User: The target is the Schlafen AlbA-2 domain-containing protein from Thiopseudomonas alkaliphila.

Target sequence: MRIIPYHESLTCEFKSDRWLLPLNTLIEAVICMANGSGGAIYLGVEDNGLISGLHPQHRDLQQLERLVCQYTLPHLVVKIEPLLQDSLVIAQIQIPISSVPIATIDGRYKRRQLQPNGEPECVKYRPTPAELQVDKTRVIGSI

Starting minibinder: MSAEALREIFELFDEVERKYRAQGNEEPLRAIAEDREAVRRGDAEALRAIARRYKSVNDDLAQVIRRVLAAQ

All structures and binding outcomes here come from computed models of the complex, not from measurements.

Give a verdict on E27Q+A31L: tighter, looser, or the same predicted binding?

Expert: Looser, as predicted. In helix 2 of the starting binder, E27 hydrogen-bonds to target H55 and A31 lies against target W19. Leucine may crowd that tryptophan, but the candidate cannot be placed reliably, so neither edit can be singled out.

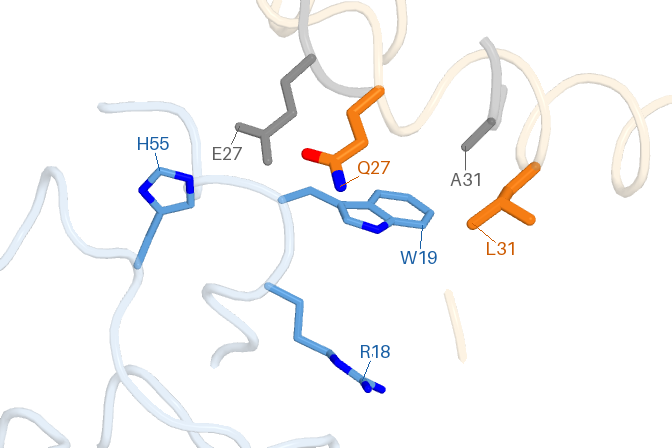
E27Q+A31L near target R18, W19 and H55, with old side chains gray, new ones orange and target residues blue. Only one of the repeated predictions is pictured each time, with dashes for its possible hydrogen bonds; some don't hold up in repeat predictions, and the text doesn't count them.

User: How does Y20H+S56K alter recognition of the target?

Expert: Predicted recognition worsens. The binder's Y20, in helix 1, rests on target W19 and P22, while its loop residue S56 hydrogen-bonds with target K15 and S16. The new arrangement is uncertain; a smaller ring or a long, charged side chain could each disturb the fit.

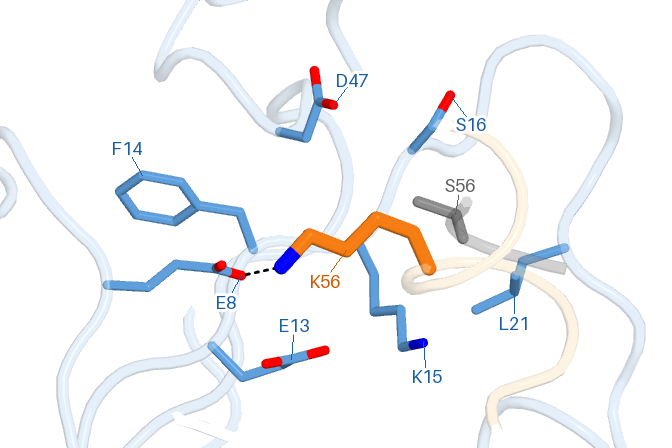
S56K beside target K15, S16 and D47.

User: Tell me if S56R compromises binding.

Expert: Yes, severely, in the prediction, and no dependable docking emerges. Serine tucks against target K15 and S16, bonding to the backbone of S16. This lone edit suggests there is little room for a bulky replacement.

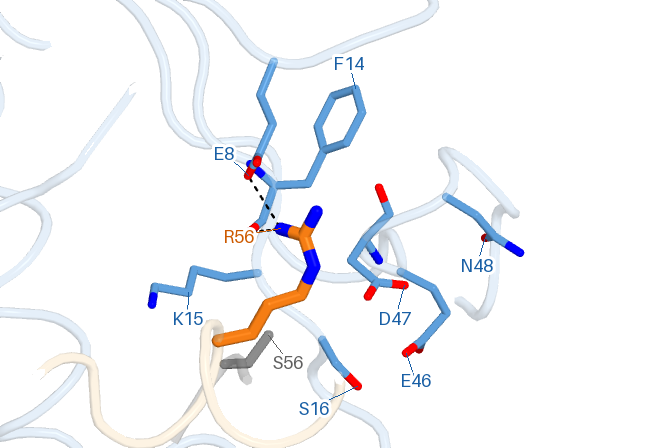
S56R among target F14, K15, S16 and D47.

User: If we swap in N25H, does the binder hold on any differently?

Expert: Yes, it is predicted to lose hold. N25, in the loop after helix 1, hydrogen-bonds to the backbone of target W19. Histidine may not reproduce that geometry, though its position is unresolved.

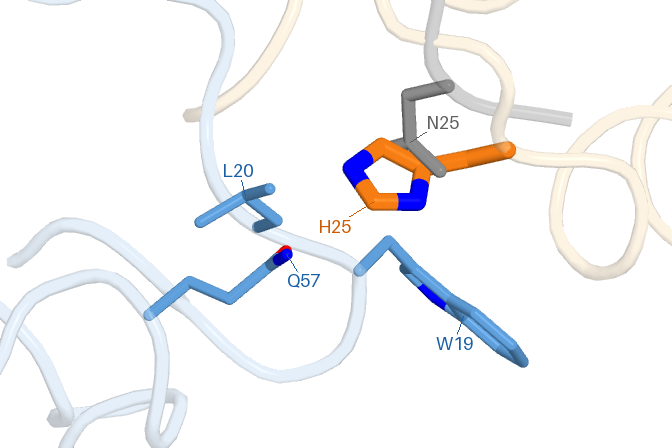
N25H near target W19, L20 and Q57.

User: Does P28L improve affinity?

Expert: No, predicted affinity drops sharply. The binder's P28, in helix 2, presses its compact ring against target W19. Leucine is also nonpolar but may reach too far, although the model is too uncertain to show a clash.

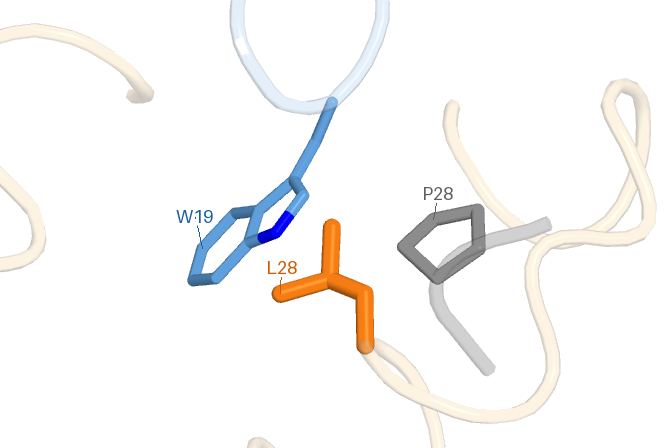
P28L next to target W19.

User: What is the verdict on Q23Y+Y54F?

Expert: Looser binding is predicted. Q23 in helix 1 touches target P22, and Y54 in helix 3 meets target W19. One position gains a ring and the other loses a hydroxyl, but without a trustworthy structure their effects stay entangled.

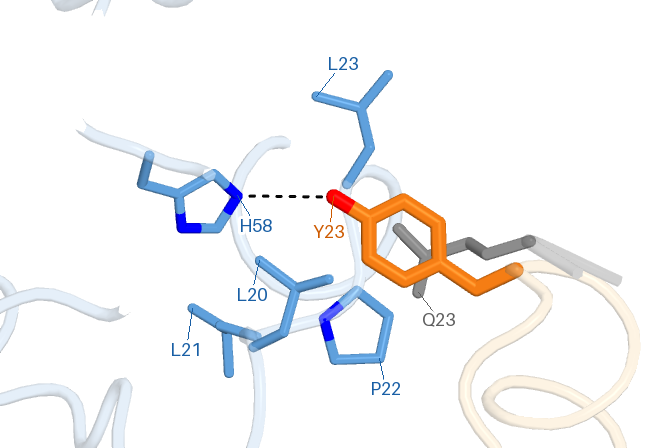
Q23Y near target L20, L21 and P22.

User: How does Q23N+K55I affect recognition?

Expert: It worsens greatly in the model, leaving the placement in doubt. Asparagine shortens the side chain at target P22. Isoleucine cannot keep the salt bridge to target E8 made by helix 3's K55, which also touches target D47. Losing that charge plausibly contributes.

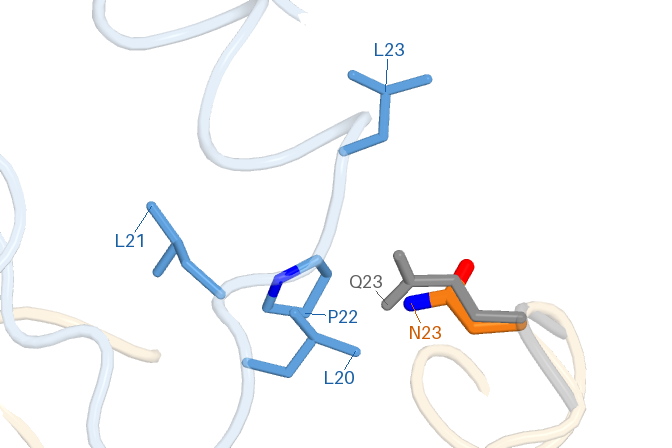
Q23N overlaid on the incumbent's pose, near target L20 and P22.

User: Does Q23F compromise binding?

Expert: Yes, according to the prediction. An aromatic ring can stack on proline, yet replacing the glutamine at target P22 yields no convincing complex. This spot may prefer a flexible, polar side chain.

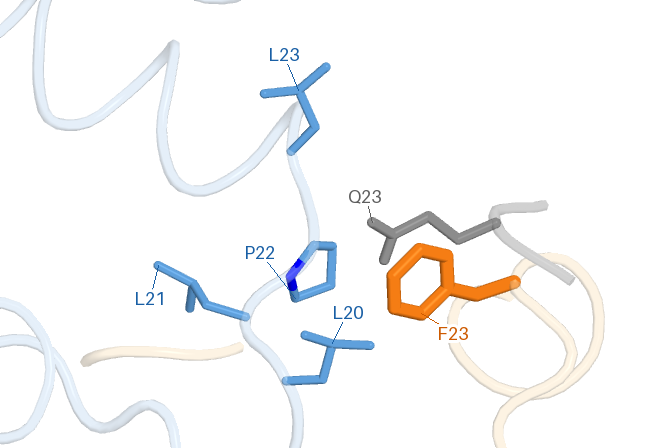
Q23F beside target L20, L21 and P22.

User: Does the binder hold on differently with R53M+S56D?

Expert: Yes, its modelled hold weakens and its orientation becomes unclear. R53 in helix 3 only grazes target W19, whereas S56 fits closely against target K15 and S16. The serine is the likelier loss, though the pair cannot prove it.

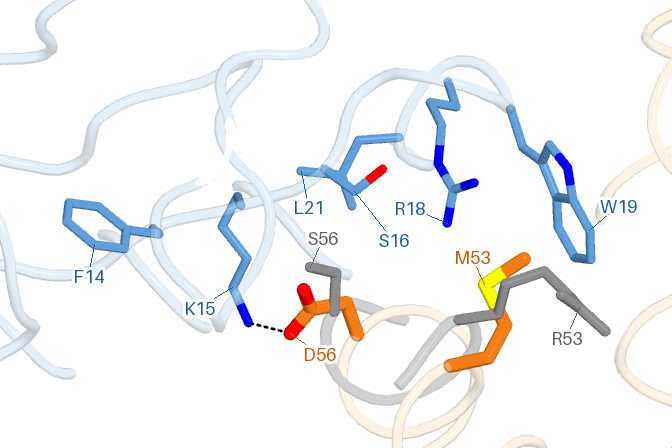
R53M+S56D near target K15, S16 and W19.

User: Can you tell me whether Q23H+Y54Q improves affinity?

Expert: It doesn't; computed affinity drops. Histidine replaces the glutamine at target P22, and an aromatic neighbour of target W19 disappears. Either could matter, and the new contacts cannot be read with confidence.

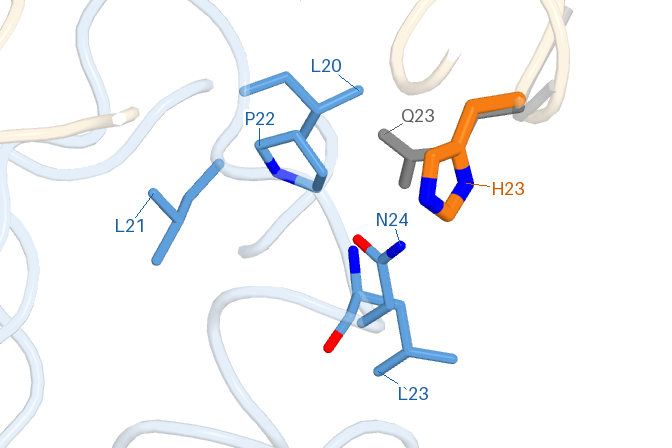
Q23H overlaid on the incumbent's pose, near target L20, P22 and N24.

User: Tighter, looser, or the same with P28V?

Expert: Tighter, in the prediction, so this candidate becomes the incumbent. Valine keeps proline's contact with target W19. Given leucine's result, a short nonpolar side chain seems to suit this spot. Binder Q23 leaves target P22 and binder N25 loses its bond to target W19, so the contacts alone don't explain the gain.

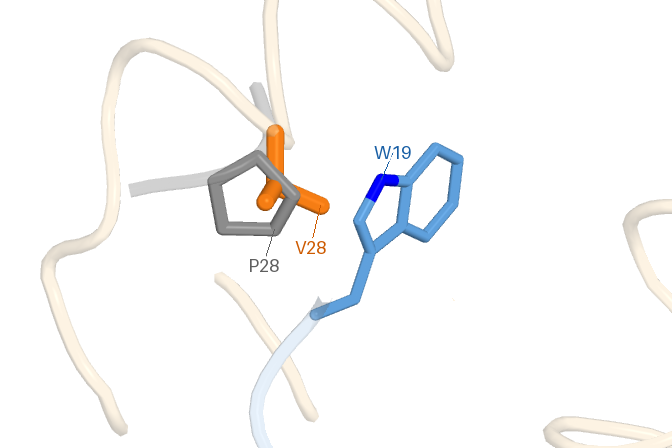
P28V against target W19.

User: How does adding K19D+A49E alter recognition?

Expert: Predicted recognition improves, and both edits join P28V in the incumbent. In helix 1, K19 touches target P22 and N24 and hydrogen-bonds to target T25; the shorter aspartate stays on P22 and bonds to N24 instead. Position 49, in helix 3, has no lasting contact either way.

Elsewhere, binder K55 takes over from S56 in making a backbone hydrogen bond to target K15. Binder V57 reaches target W19 as R53 and Y54 leave it, and binder D60 nears the like-charged target E28. The interface seems to resettle, and neither edit can take sole credit.

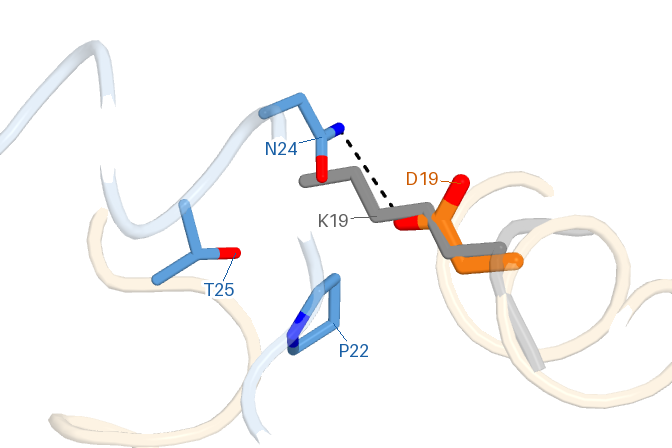
K19D near target P22, N24 and T25.

User: Tell me if S56Y+D60Y compromises binding.

Expert: Yes, predicted binding suffers badly, with no settled arrangement. Tyrosine is bulky for serine's place at target K15 and S16. D60, in helix 4, sits near target E28 but forms salt bridges with target K110 and K124, so removing its charge sacrifices attraction along with repulsion.

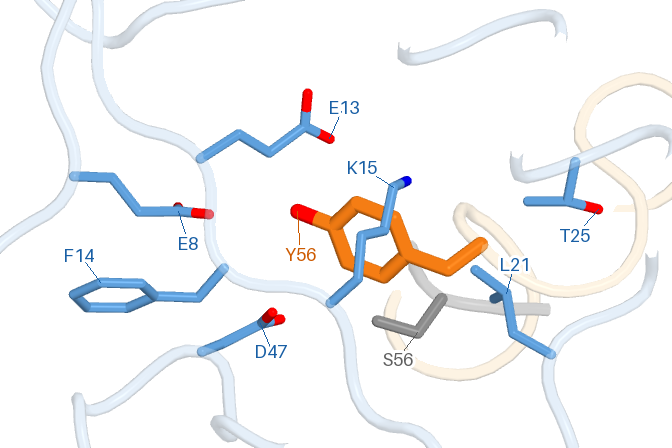
S56Y near target F14, K15 and D47.

User: If we swap in A44R+V57P, does the hold change?

Expert: Yes, the binder is predicted to hold on better, and both edits enter the incumbent. Position 44, in helix 3, stays clear of steady contact. Like valine, P57 touches target W19 and makes a backbone hydrogen bond to target T25, while binder R53 and Y54 return to W19. Proline may stiffen the loop helpfully, but its effect is not isolated.

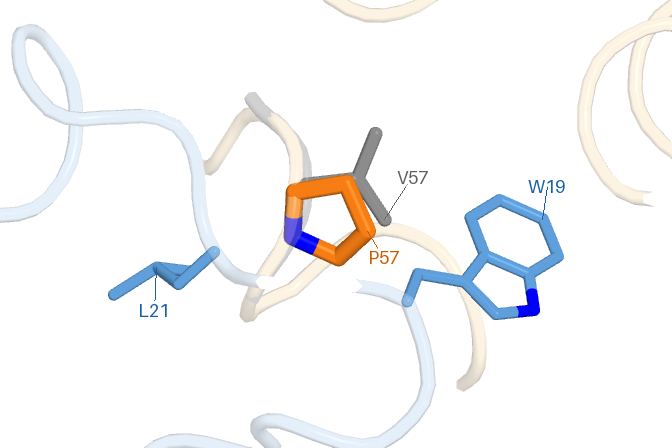
V57P beside target W19 and L21.

User: Does Y20D+D60G improve affinity?

Expert: No, predicted affinity falls steeply, and the docking is unreliable. Aspartate puts a charge where Y20 covers target W19 and P22. Glycine gives up the salt bridges to target K110 and K124 and may loosen helix 4. Either could be costly.

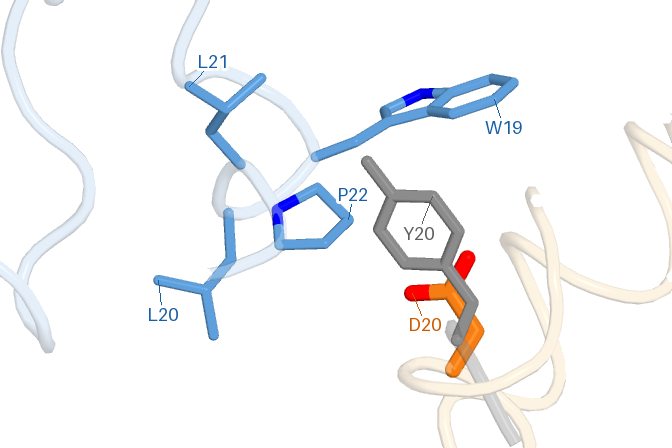
Y20D overlaid on the incumbent's pose, near target W19 and P22.

User: Give a verdict on Y20M+R53M.

Expert: Much looser, as modelled, with no clear bound position. Both original residues now lie against target W19, and Y20 also covers target P22. Methionine is nonpolar but lacks the flat groups of tyrosine and arginine, which may suit a tryptophan better.

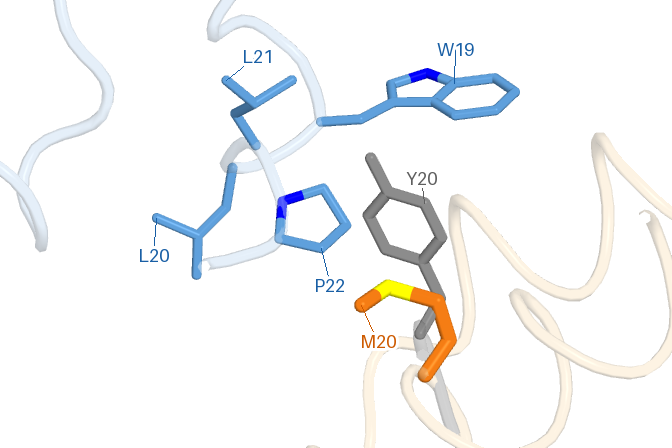
Y20M overlaid on the incumbent's pose, near target W19 and P22.

User: How does Q23N alone alter recognition?

Expert: It worsens in the prediction. In the incumbent, Q23 touches target L20 and hydrogen-bonds to its backbone. Asparagine still touches L20 but bonds to the backbone of target W19, and binder R53 slips off that tryptophan. Glutamine's reach appears to matter as well as its amide.

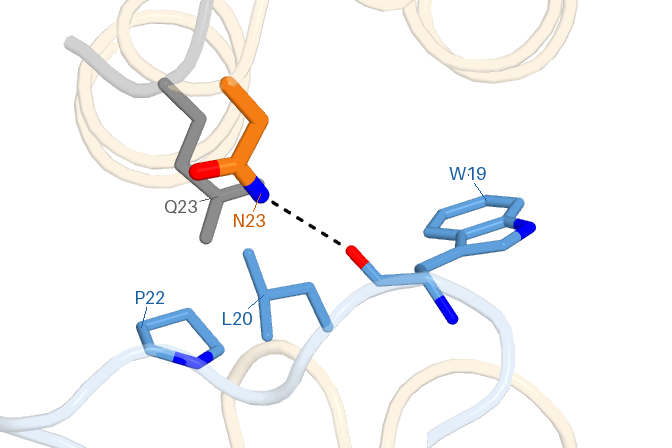
Q23N beside target W19, L20 and P22.

User: Does P57V+Q63R compromise binding?

Expert: Yes, computed binding weakens. Valine keeps the backbone bond to target T25, but both it and binder R53 lose target W19. In helix 4, R63 retains glutamine's bond to the backbone of target C122 and adds a salt bridge with target E121. Binder D19, R52 and S56 also gain contacts, and D60 moves away from target E28. The lost tryptophan packing may outweigh all of this.

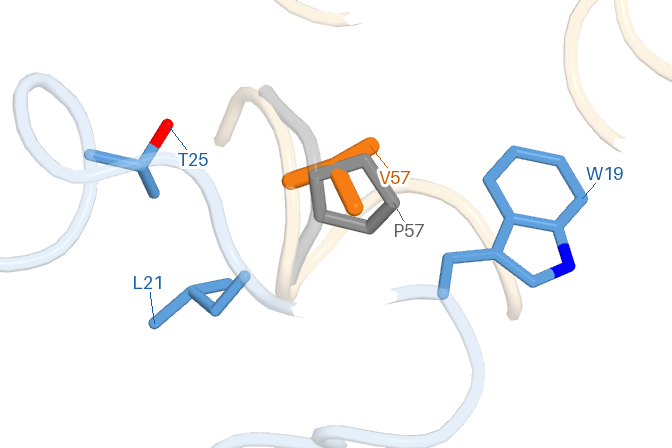
P57V near target W19, L21 and T25.

User: Does the binder hold on differently with D35H+R52Y?

Expert: Yes, it is expected to lose hold. D35 in helix 2 and R52 in helix 3 only brush target W19 and D47 respectively, and their replacements make fuller contact. Binder D19 bonds to target N24 and D60 leaves target E28, but Q63 loses its bond to target C122. That loss may contribute, though the contacts give no clear explanation.

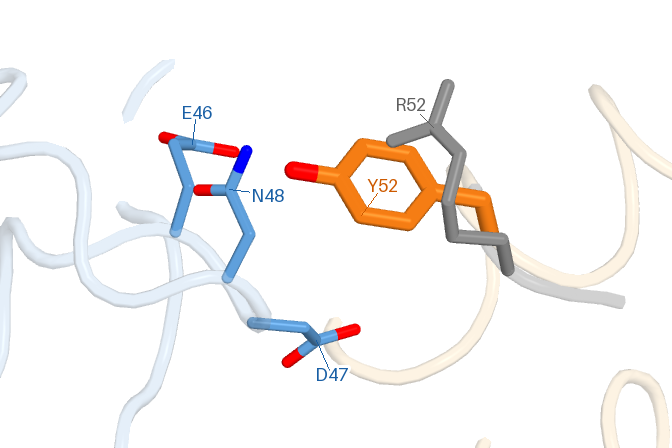
R52Y beside target E46, D47 and N48.

User: Which design comes out best, and what does this target want?

Expert: The incumbent carrying K19D+P28V+A44R+A49E+V57P, which is predicted to bind far better than the start, with a confidently modelled interface.

Final sequence: MSAEALREIFELFDEVERDYRAQGNEEVLRAIAEDREAVRRGDREALREIARRYKSPNDDLAQVIRRVLAAQ

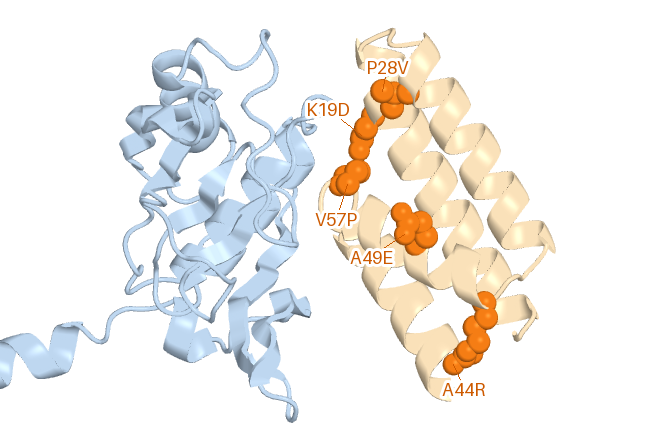
The final complex, with the target pale blue, the binder pale orange and side chains that differ from the start as orange spheres.

The predictions favor enclosing target W19 with binder Y20, V28, A31, I32, R53, Y54 and P57. That means compact nonpolar residues at 28, 31 and 57, and flat groups at 20, 53 and 54, with the clearest evidence for valine at 28. Binder D19 and Y20 also cover target P22.

Around this core they favor a small serine at 56 against target K15 and S16, and glutamine at 23 reaching the backbone of target L20. The model also pairs binder K55 with target E8, D60 with target K110 and K124, and Q63 with the backbone of target C122, though these were only edited alongside other positions.

They disfavor leucine at 28, histidine at 25, larger residues at 56, and rings or a shorter amide at 23. Stripping the ring from 20 or the charge from 55 or 60 also looks risky, and extra contacts at the rim do not guarantee better predicted binding.